The surface covered by this binder is a patch of strands and loops with the end of a helix at its edge, and it mixes arginines and histidines with aromatic and aliphatic side chains. It belongs to a luciferase domain-containing protein from Actinomycetota. The binder is a helical minibinder of 85 residues. All structures and binding effects here are computed predictions, so they may be mistaken.

Target sequence: MPEKTATANAVITAEVASWPGVEVAPHRFGGVAFMVGRRELGHLHGDRLADLPLTRALRDELLDAGRVEAHHVLPDSGWASRRIRTEDDVRDVIELLRLQYDRAMARRAS

Starting binder: GESPFSEAAVKAKRERKKAKYEKKFEVNPELVPAVVEIMRKRFGIDVSSEEDLIAAMVKVGEEEGDDALMENVIAEGLEDMIMSQ

Here is the predicted structure of the unmutated complex.
């Protein structure tokens, strides 16, 4: 039910929470995390930043493609970040979370 | 995966991960309570010693089939430690 004044967090959460098996959990500092079982797909810090826990190989691939940036606190890790400034960023974050969702589903099927 | 060589390789990998985690906690002892909290909140696992924590971390990584999972949990714990200063 987002309207024209919906926040980035609200838009992303509404979409991702609609995916079968996704649970929305509190994240530290008032954020939200998207979970499939015990796997975290990613989490949001307000309306401005998404963090995703990737393998280092996938993180490097997405960095090279310009889809994510190195995590600002944990640059030497599998964590990566996407800043959210525009509606295009909102769409891109949803696509990154979908990538994580598809990977989580594939792992559960194996 | 379940061949005799796979079993020896699994055991060797398990010991390497144990040593890796032991070293990280030796360098940053304050990391232990941060990771214990994540294990409790996310995985429903309560542990009371570093040895039990490490065993649980190895077990969860094996169950999920994902080496990056626990590495990212450690990094999250480090972030928590840094932000609490």
């Amino acid at each position: 039910m987002p309207e024209k004044t919906a926040t980035a967090n609200a838009v992303i959460t509404a979409e991702v929470a609609s995916w079968p098996g996704v649970e929305v959990a509190p994240h530290r500092f008032g954020g939200v995390a998207f979970m499939v079982g015990r796997r975290e797909l990613g989490h949001l810090h307000g309306d401005r930043l998404a963090d995703l826990p990737l393998t280092r190989a996938l993180r490097d691939e997405l960095l090279d493609a310009g889809r994510v940036e190195a995590h600002h606190v944990l640059p030497d890790s599998g964590w990566a970040s996407r800043r959210i400034r525009t509606e295009d960023d909102v769409r891109d974050v949803i696509e990154l979370l979908r990538l994580q969702y598809d990977r989580a589903m594939a792992r559960r099927a194996s | 995966g379940e061949s005799p060589f796979s079993e020896a390789a699994v055991k060797a990998k398990r010991e390497r991960k144990k040593a890796k985690y032991e070293k990280k906690f030796e360098v940053n002892p304050e990391l232990v309570p941060a990771v214990v909290e994540i294990m409790r909140k996310r995985f429903g696992i309560d542990v009371s010693s570093e040895e039990d924590l490490i065993a649980a971390m190895v077990k969860v990584g094996e169950e999920e089939g994902d080496d990056a999972l626990m590495e990212n949990v450690i990094a999250e714990g480090l972030e928590d430690m840094i932000m609490s200063q």

The binder meets the target through helices 2, 3 and 4 and the loop before helix 4. Each round mutates the baseline, the best design so far, and is compared with it.

Round 1 makes N72E, L78M and D80S in helix 4. Asn72 rests against the target's Pro53, Gly78 and Trp79 and hydrogen bonds to its backbone, Leu78 grazes target Leu74, and Asp80 pairs with target Arg28. The variant ranks far worse, with no reliable docking. Glutamate is longer than asparagine and lacks its amide donor, a plausible cause, though the other mutations may contribute.

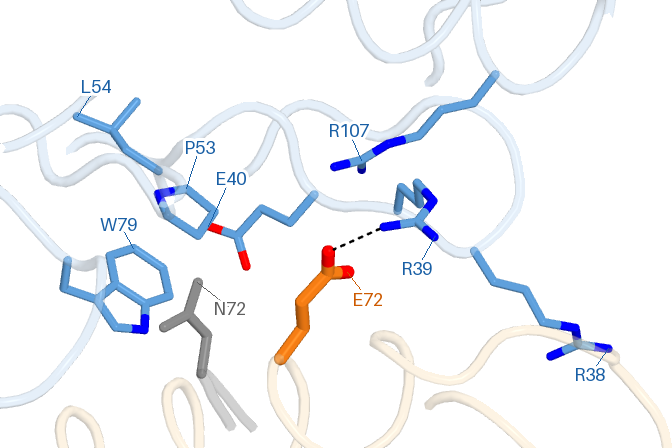
N72E near target Pro53, Leu54 and Trp79, with the old side chain gray, the new one orange and target residues blue. The close-ups each come from a single predicted structure, whose polar contacts are dashed; only those that persist from model to model count as bonds in the text.

Round 2 combines G65Q, D66E and N72K. In the binder's loop, Gly65 makes a backbone hydrogen bond to target Arg107, and Asp66 forms salt bridges with target Arg39 and Arg107. Asn72 lies on the target's Trp79, as before. This ranks far worse, and the binder's placement becomes uncertain. Lysine probably cannot reproduce the short amide's bonds, and the loop may also be disturbed.

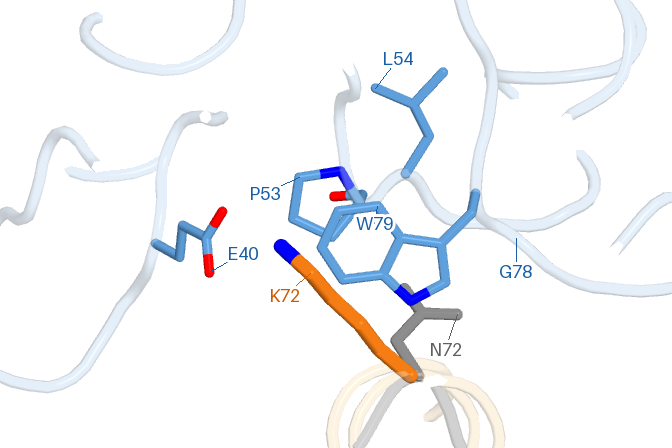
N72K, laid onto the baseline pose, near target Pro53, Leu54 and Trp79.

Round 3 brings E76Q and D80F to helix 4. Glu76 lies against target Trp79, close to the like charge of target Glu40, and Asp80 pairs with target Arg28. The design ranks better and becomes the baseline. Gln76 keeps the tryptophan contact without the charge, and Phe80 lies against the target's His27 and Arg28. Binder Glu79 and Ile82 also reach target His71 and Val73, respectively. Relieved repulsion and broader packing could both help.

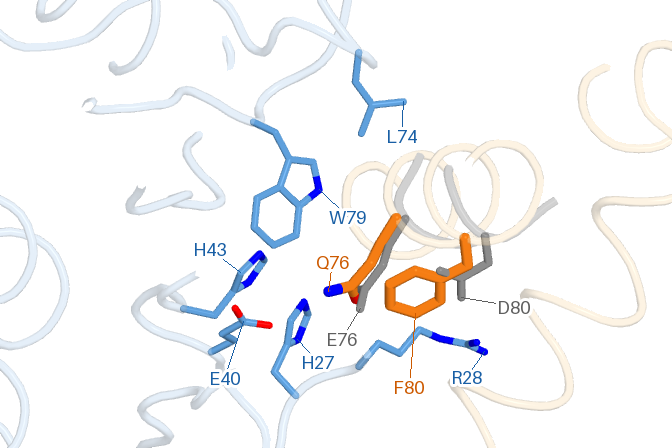
E76Q and D80F with target His27, Arg28, Glu40 and Trp79.

Round 4 tries N72A, L78F and I82V. Asn72 bonds to the target's Leu54 backbone, while Leu78 and Ile82 touch target Leu74 and Val73. The result ranks far worse and has no trustworthy binding arrangement. Alanine cannot make side-chain hydrogen bonds. Every replacement of Asn72 so far accompanies such a collapse, which suggests that the amide matters, although none is tested alone.

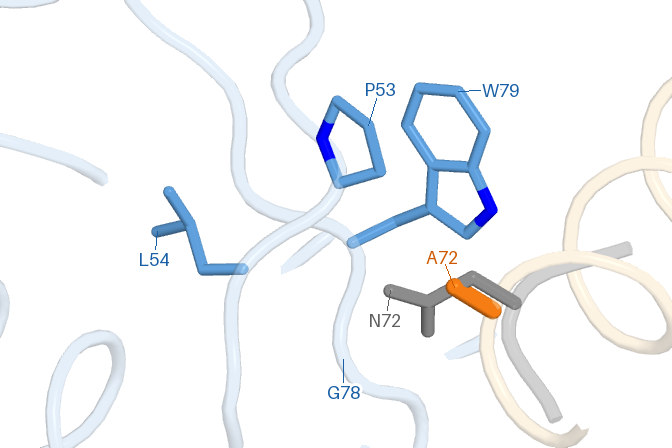
N72A beside target Pro53, Leu54, Gly78 and Trp79.

Round 5 pairs A75S with F80L. Ala75 brushes the target's Leu74, Ser77 and Trp79, and Phe80 covers its His27 and Arg28. The pair ranks worse. Ser75 makes the same light contacts, but Leu80 has no lasting partner. The lost ring is the likelier cause, since flat aromatic faces suit histidine and arginine.

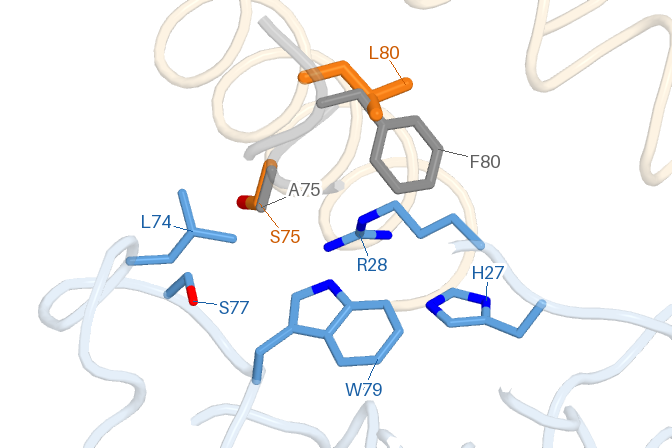
A75S and F80L with target His27, Arg28, Leu74, Ser77 and Trp79.

Round 6 makes only E64S, in helix 3. Glu64 forms salt bridges with the target's Arg38 and Arg39, plus a backbone hydrogen bond to the latter. On its own, this mutation ranks far worse and leaves the docking unresolved. A small neutral serine cannot balance the arginines, so the acid appears to be an anchor.

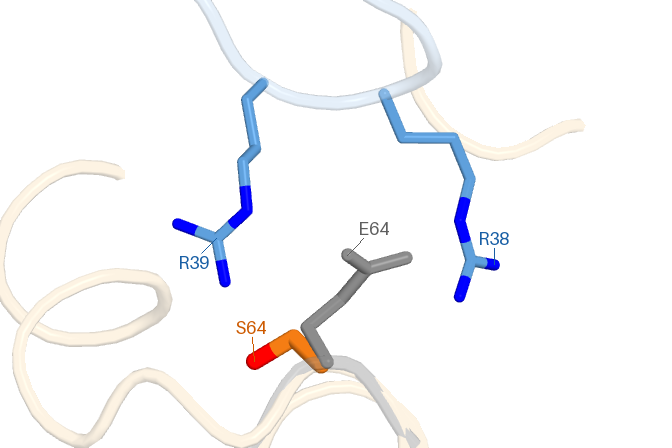
E64S, laid onto the baseline pose, beside target Arg38 and Arg39.

Round 7 introduces R42L, E64K and I82V. Arg42, in helix 2, touches target Met35, hydrogen bonds to target His27 and pairs with target Glu40. Glu64 holds the target's arginine pair, and Ile82 meets its Val73. The variant ranks far worse, without a dependable placement. Lysine would bring positive charge up to the arginines, which may be reason enough, so the other mutations cannot be judged.

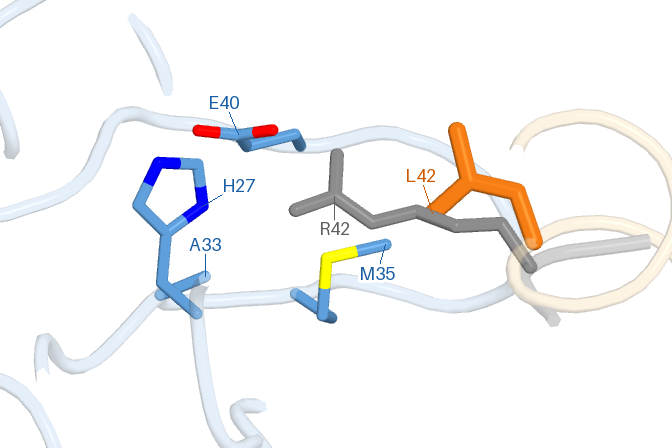
R42L, laid onto the baseline pose, near target His27, Met35 and Glu40.

Round 8 makes A34Y in helix 2, where the alanine has no regular contact with the target. The mutant ranks better and is carried forward. Tyr34 only grazes target Arg28, too little to explain the gain. It might instead support the binder's own fold.

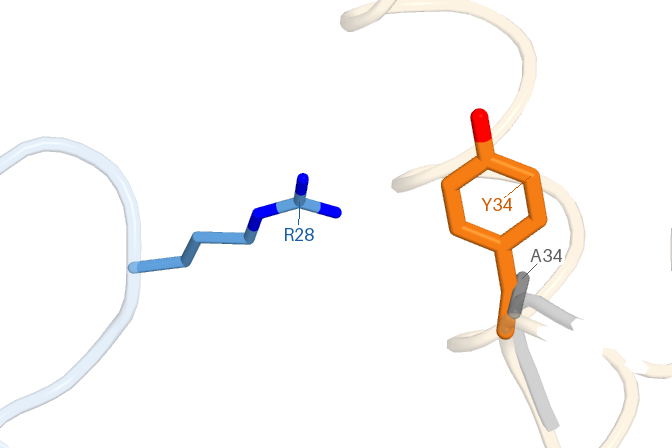
A34Y with target Arg28.

Round 9 combines E50A in helix 3 with L69M and A75D in helix 4. Of the old residues, only Ala75 steadily touches the target, at Leu74. Together they rank better, and all three enter the baseline. Ala50 stays off the interface, Met69 reaches target Arg39, and Asp75 meets target Ser77. Meanwhile binder Asn72 loses target Gly78, and binder Glu79 loses target Leu74. Flexible methionine can lie along an arginine, which may help, but the credit cannot be divided.

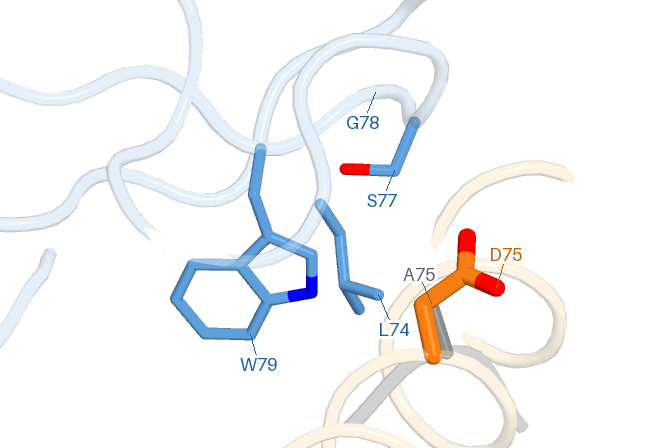
A75D beside target Leu74, Ser77, Gly78 and Trp79.

Round 10 makes V58I, G65N and E79Y. Val58, in helix 3, is off the interface, and Gly65 bonds through its backbone to target Arg107. Glu79, in helix 4, touches the target's His71 and Val73 but sits near its Asp51, another acid. The design ranks better, making it the new baseline. Ile58 remains out of contact, Asn65 keeps the backbone bond, and Tyr79 nestles among the target's Phe29, His45, His71, His72 and Val73. Trading a repelled charge for a well-packed ring is the likeliest explanation, though it is not isolated.

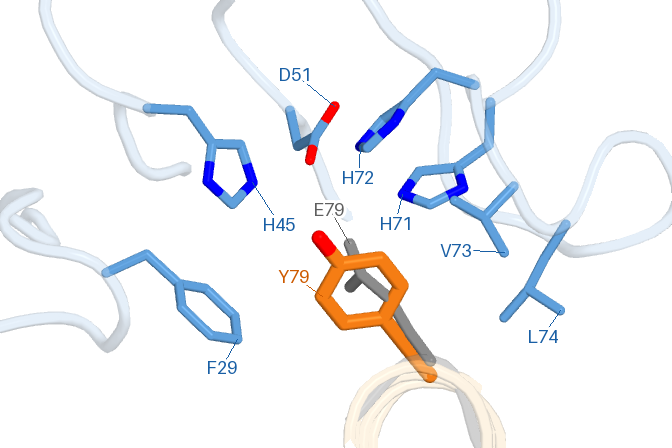
E79Y among target Phe29, His45, Asp51, His71, His72 and Val73.

Round 11 tries D75S and S84P in helix 4. Asp75 contacts target Ser77, and Ser84 skims target Arg28. This pair ranks far worse. Ser75 touches target Leu74 and hydrogen bonds to target Trp79, while Pro84 has no stable contact. Other contacts shift too: binder Glu71 gains a salt bridge to target Arg56, but binder Arg42 and Glu64 lose backbone hydrogen bonds at the arginine pair. Proline may distort the helix end, or serine, also present in round 5, may suit position 75 poorly.

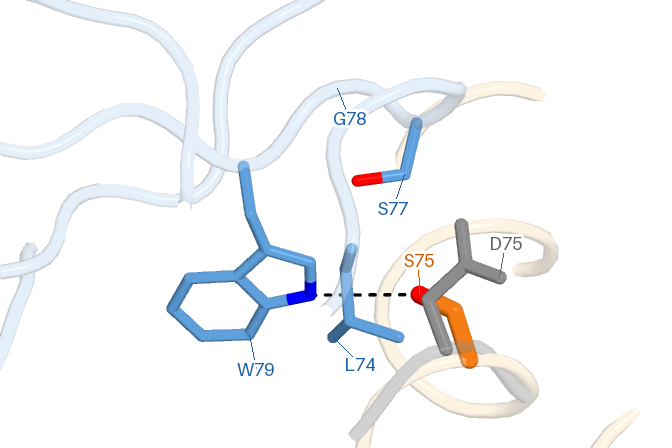
D75S with target Leu74, Ser77, Gly78 and Trp79.

Round 12 brings S3D, M57L and F80Y. Ser3, near the binder's N-terminus, and Met57, in helix 3, are off the interface, whereas Phe80 covers target His27 and Arg28. The ranking is about the same, so the baseline stays. Only Tyr80 contacts the target, keeping both partners and adding Phe29. Either ring seems acceptable here.

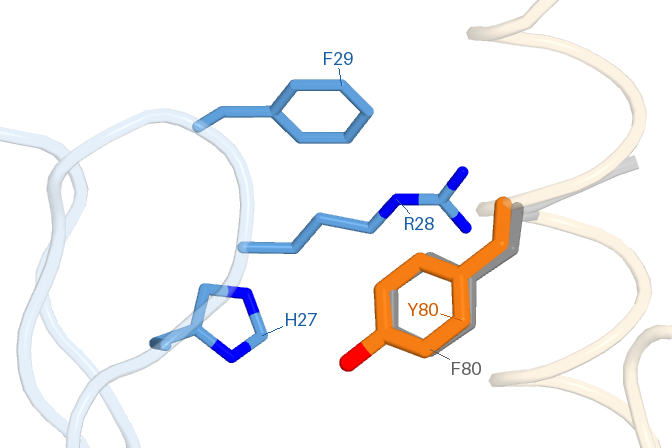
F80Y with target His27, Arg28 and Phe29.

Round 13 makes A68G, E71R and D75Q, all in helix 4. Ala68 rests on target Thr55, Glu71 has no steady partner, and Asp75 meets target Ser77. The variant ranks far worse, and no convincing complex emerges. Glycine removes a methyl contact and tends to loosen helices, while the new arginine could be repelled by target Arg56. Any of the three might be responsible.

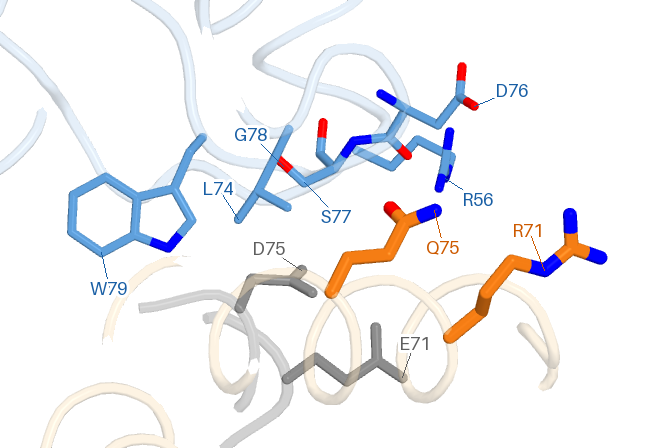
D75Q and E71R near target Arg56, Asp76 and Ser77.

Round 14 combines R42M, E64V and F80Y. Arg42 touches target Met35 and bonds to the backbone of target Arg38, Glu64 bridges the arginine pair, and Phe80 covers target His27 and Arg28. Here the design ranks far worse, with its position on the target in doubt. Since Tyr80 is tolerated in round 12, suspicion falls on losing the acid at 64, perhaps together with Arg42.

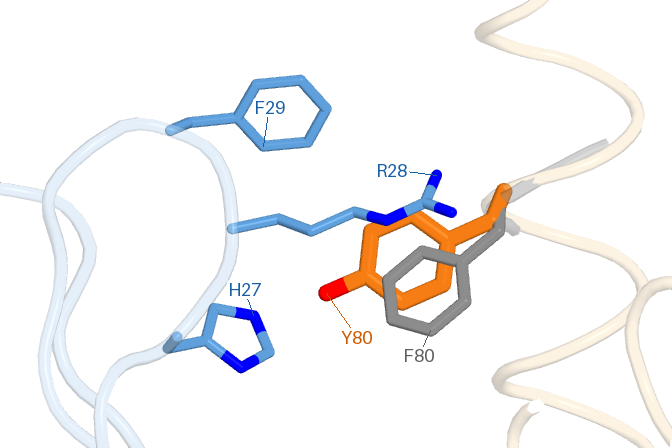
F80Y, laid onto the baseline pose, with target His27, Arg28 and Phe29.

Round 15 introduces V60W, Y79H and F80W. Val60, in helix 3, grazes target Arg38, Tyr79 fills the target's histidine-lined patch, and Phe80 lies on its His27 and Arg28. The combination ranks far worse. Trp80 keeps those partners, but His79 retains only target His71. Trp60 just brushes the arginine pair, and binder Glu63 loses its salt bridge to target Arg38, although binder Arg42 regains one to target Glu40. The smaller ring at 79 probably underfills its site, and Trp60 may crowd Glu63.

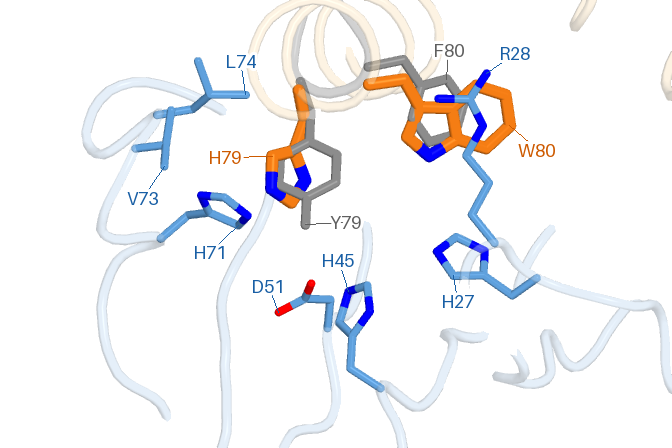
Y79H and F80W with target His27, Arg28, His45, His71 and Val73.

Round 16 makes E63L, E64D and M69I. Glu63, in helix 3, pairs with target Arg38, Glu64 with both Arg38 and Arg39, and Met69 lies along that same Arg39. The variant ranks far worse. Leu63 loses contact, and Asp64 and Ile69 only skim the arginines. Weakening several holds on one positive patch together likely explains the fall.

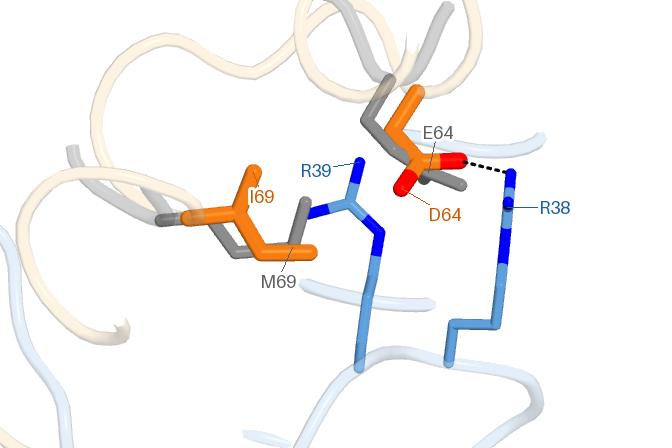
E64D and M69I beside target Arg38 and Arg39.

Round 17 makes E64D alone, shortening the acid that bridges the target's Arg38 and Arg39. It ranks about the same, and the baseline stands. Asp64 keeps the Arg38 salt bridge and the backbone bond to Arg39, though not the Arg39 salt bridge. Charge seems to matter more than length here, so the fall in round 16 apparently requires E63L, M69I or both.

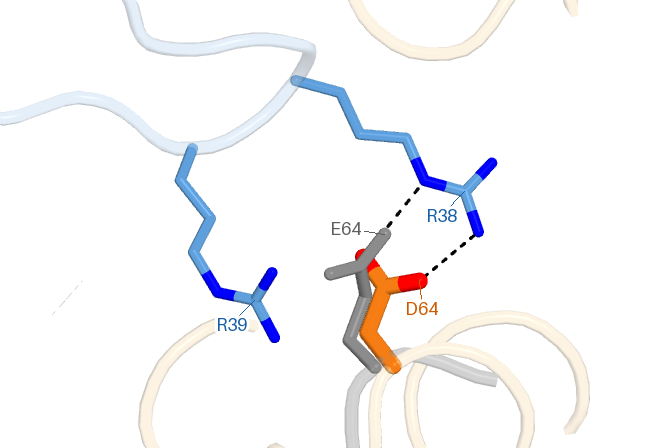
E64D beside target Arg38 and Arg39.

The best design is the baseline from round 10, carrying A34Y, E50A, V58I, G65N, L69M, A75D, E76Q, E79Y and D80F. It ranks far better than the start, with a confidently predicted interface.

Final binder: GESPFSEAAVKAKRERKKAKYEKKFEVNPELVPYVVEIMRKRFGIDVSSAEDLIAAMIKVGEEENDDAMMENVIDQGLYFMIMSQ

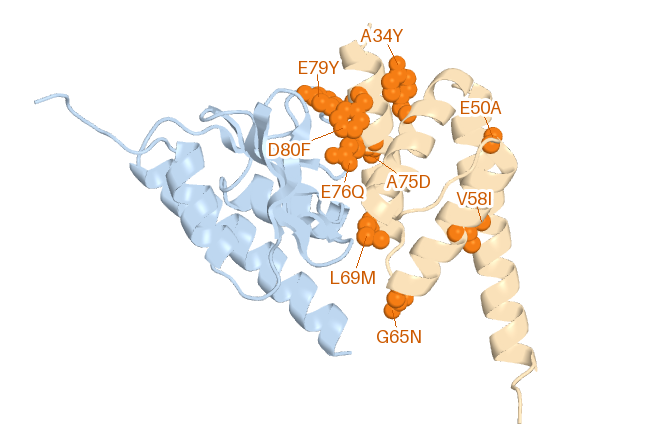
The final complex, with the target pale blue, the binder pale orange and side chains that differ from the start as orange spheres.

For this target, the predictions favor acids facing Arg38, Arg39 and Arg107. The clearest evidence is at binder position 64, where glutamate or aspartate serves, with Glu63 and Asp66 as neighboring acids and Met69 alongside. They also favor keeping the binder's Asn72 against the target's Leu54 backbone and Trp79, with a neutral Gln76 nearby.

Farther along helix 4, the predictions favor aromatic rings: tyrosine at 79 for the target's histidine-lined patch, and phenylalanine or tyrosine at 80 for its His27 and Arg28. Tyrosine at binder position 34 helps for unclear reasons. They disfavor a neutral or positive residue at 64 and, less certainly because those mutations come in groups, replacing Asn72, shrinking either ring, putting glycine or proline in helix 4, or placing acids near the target's Glu40 and Asp51.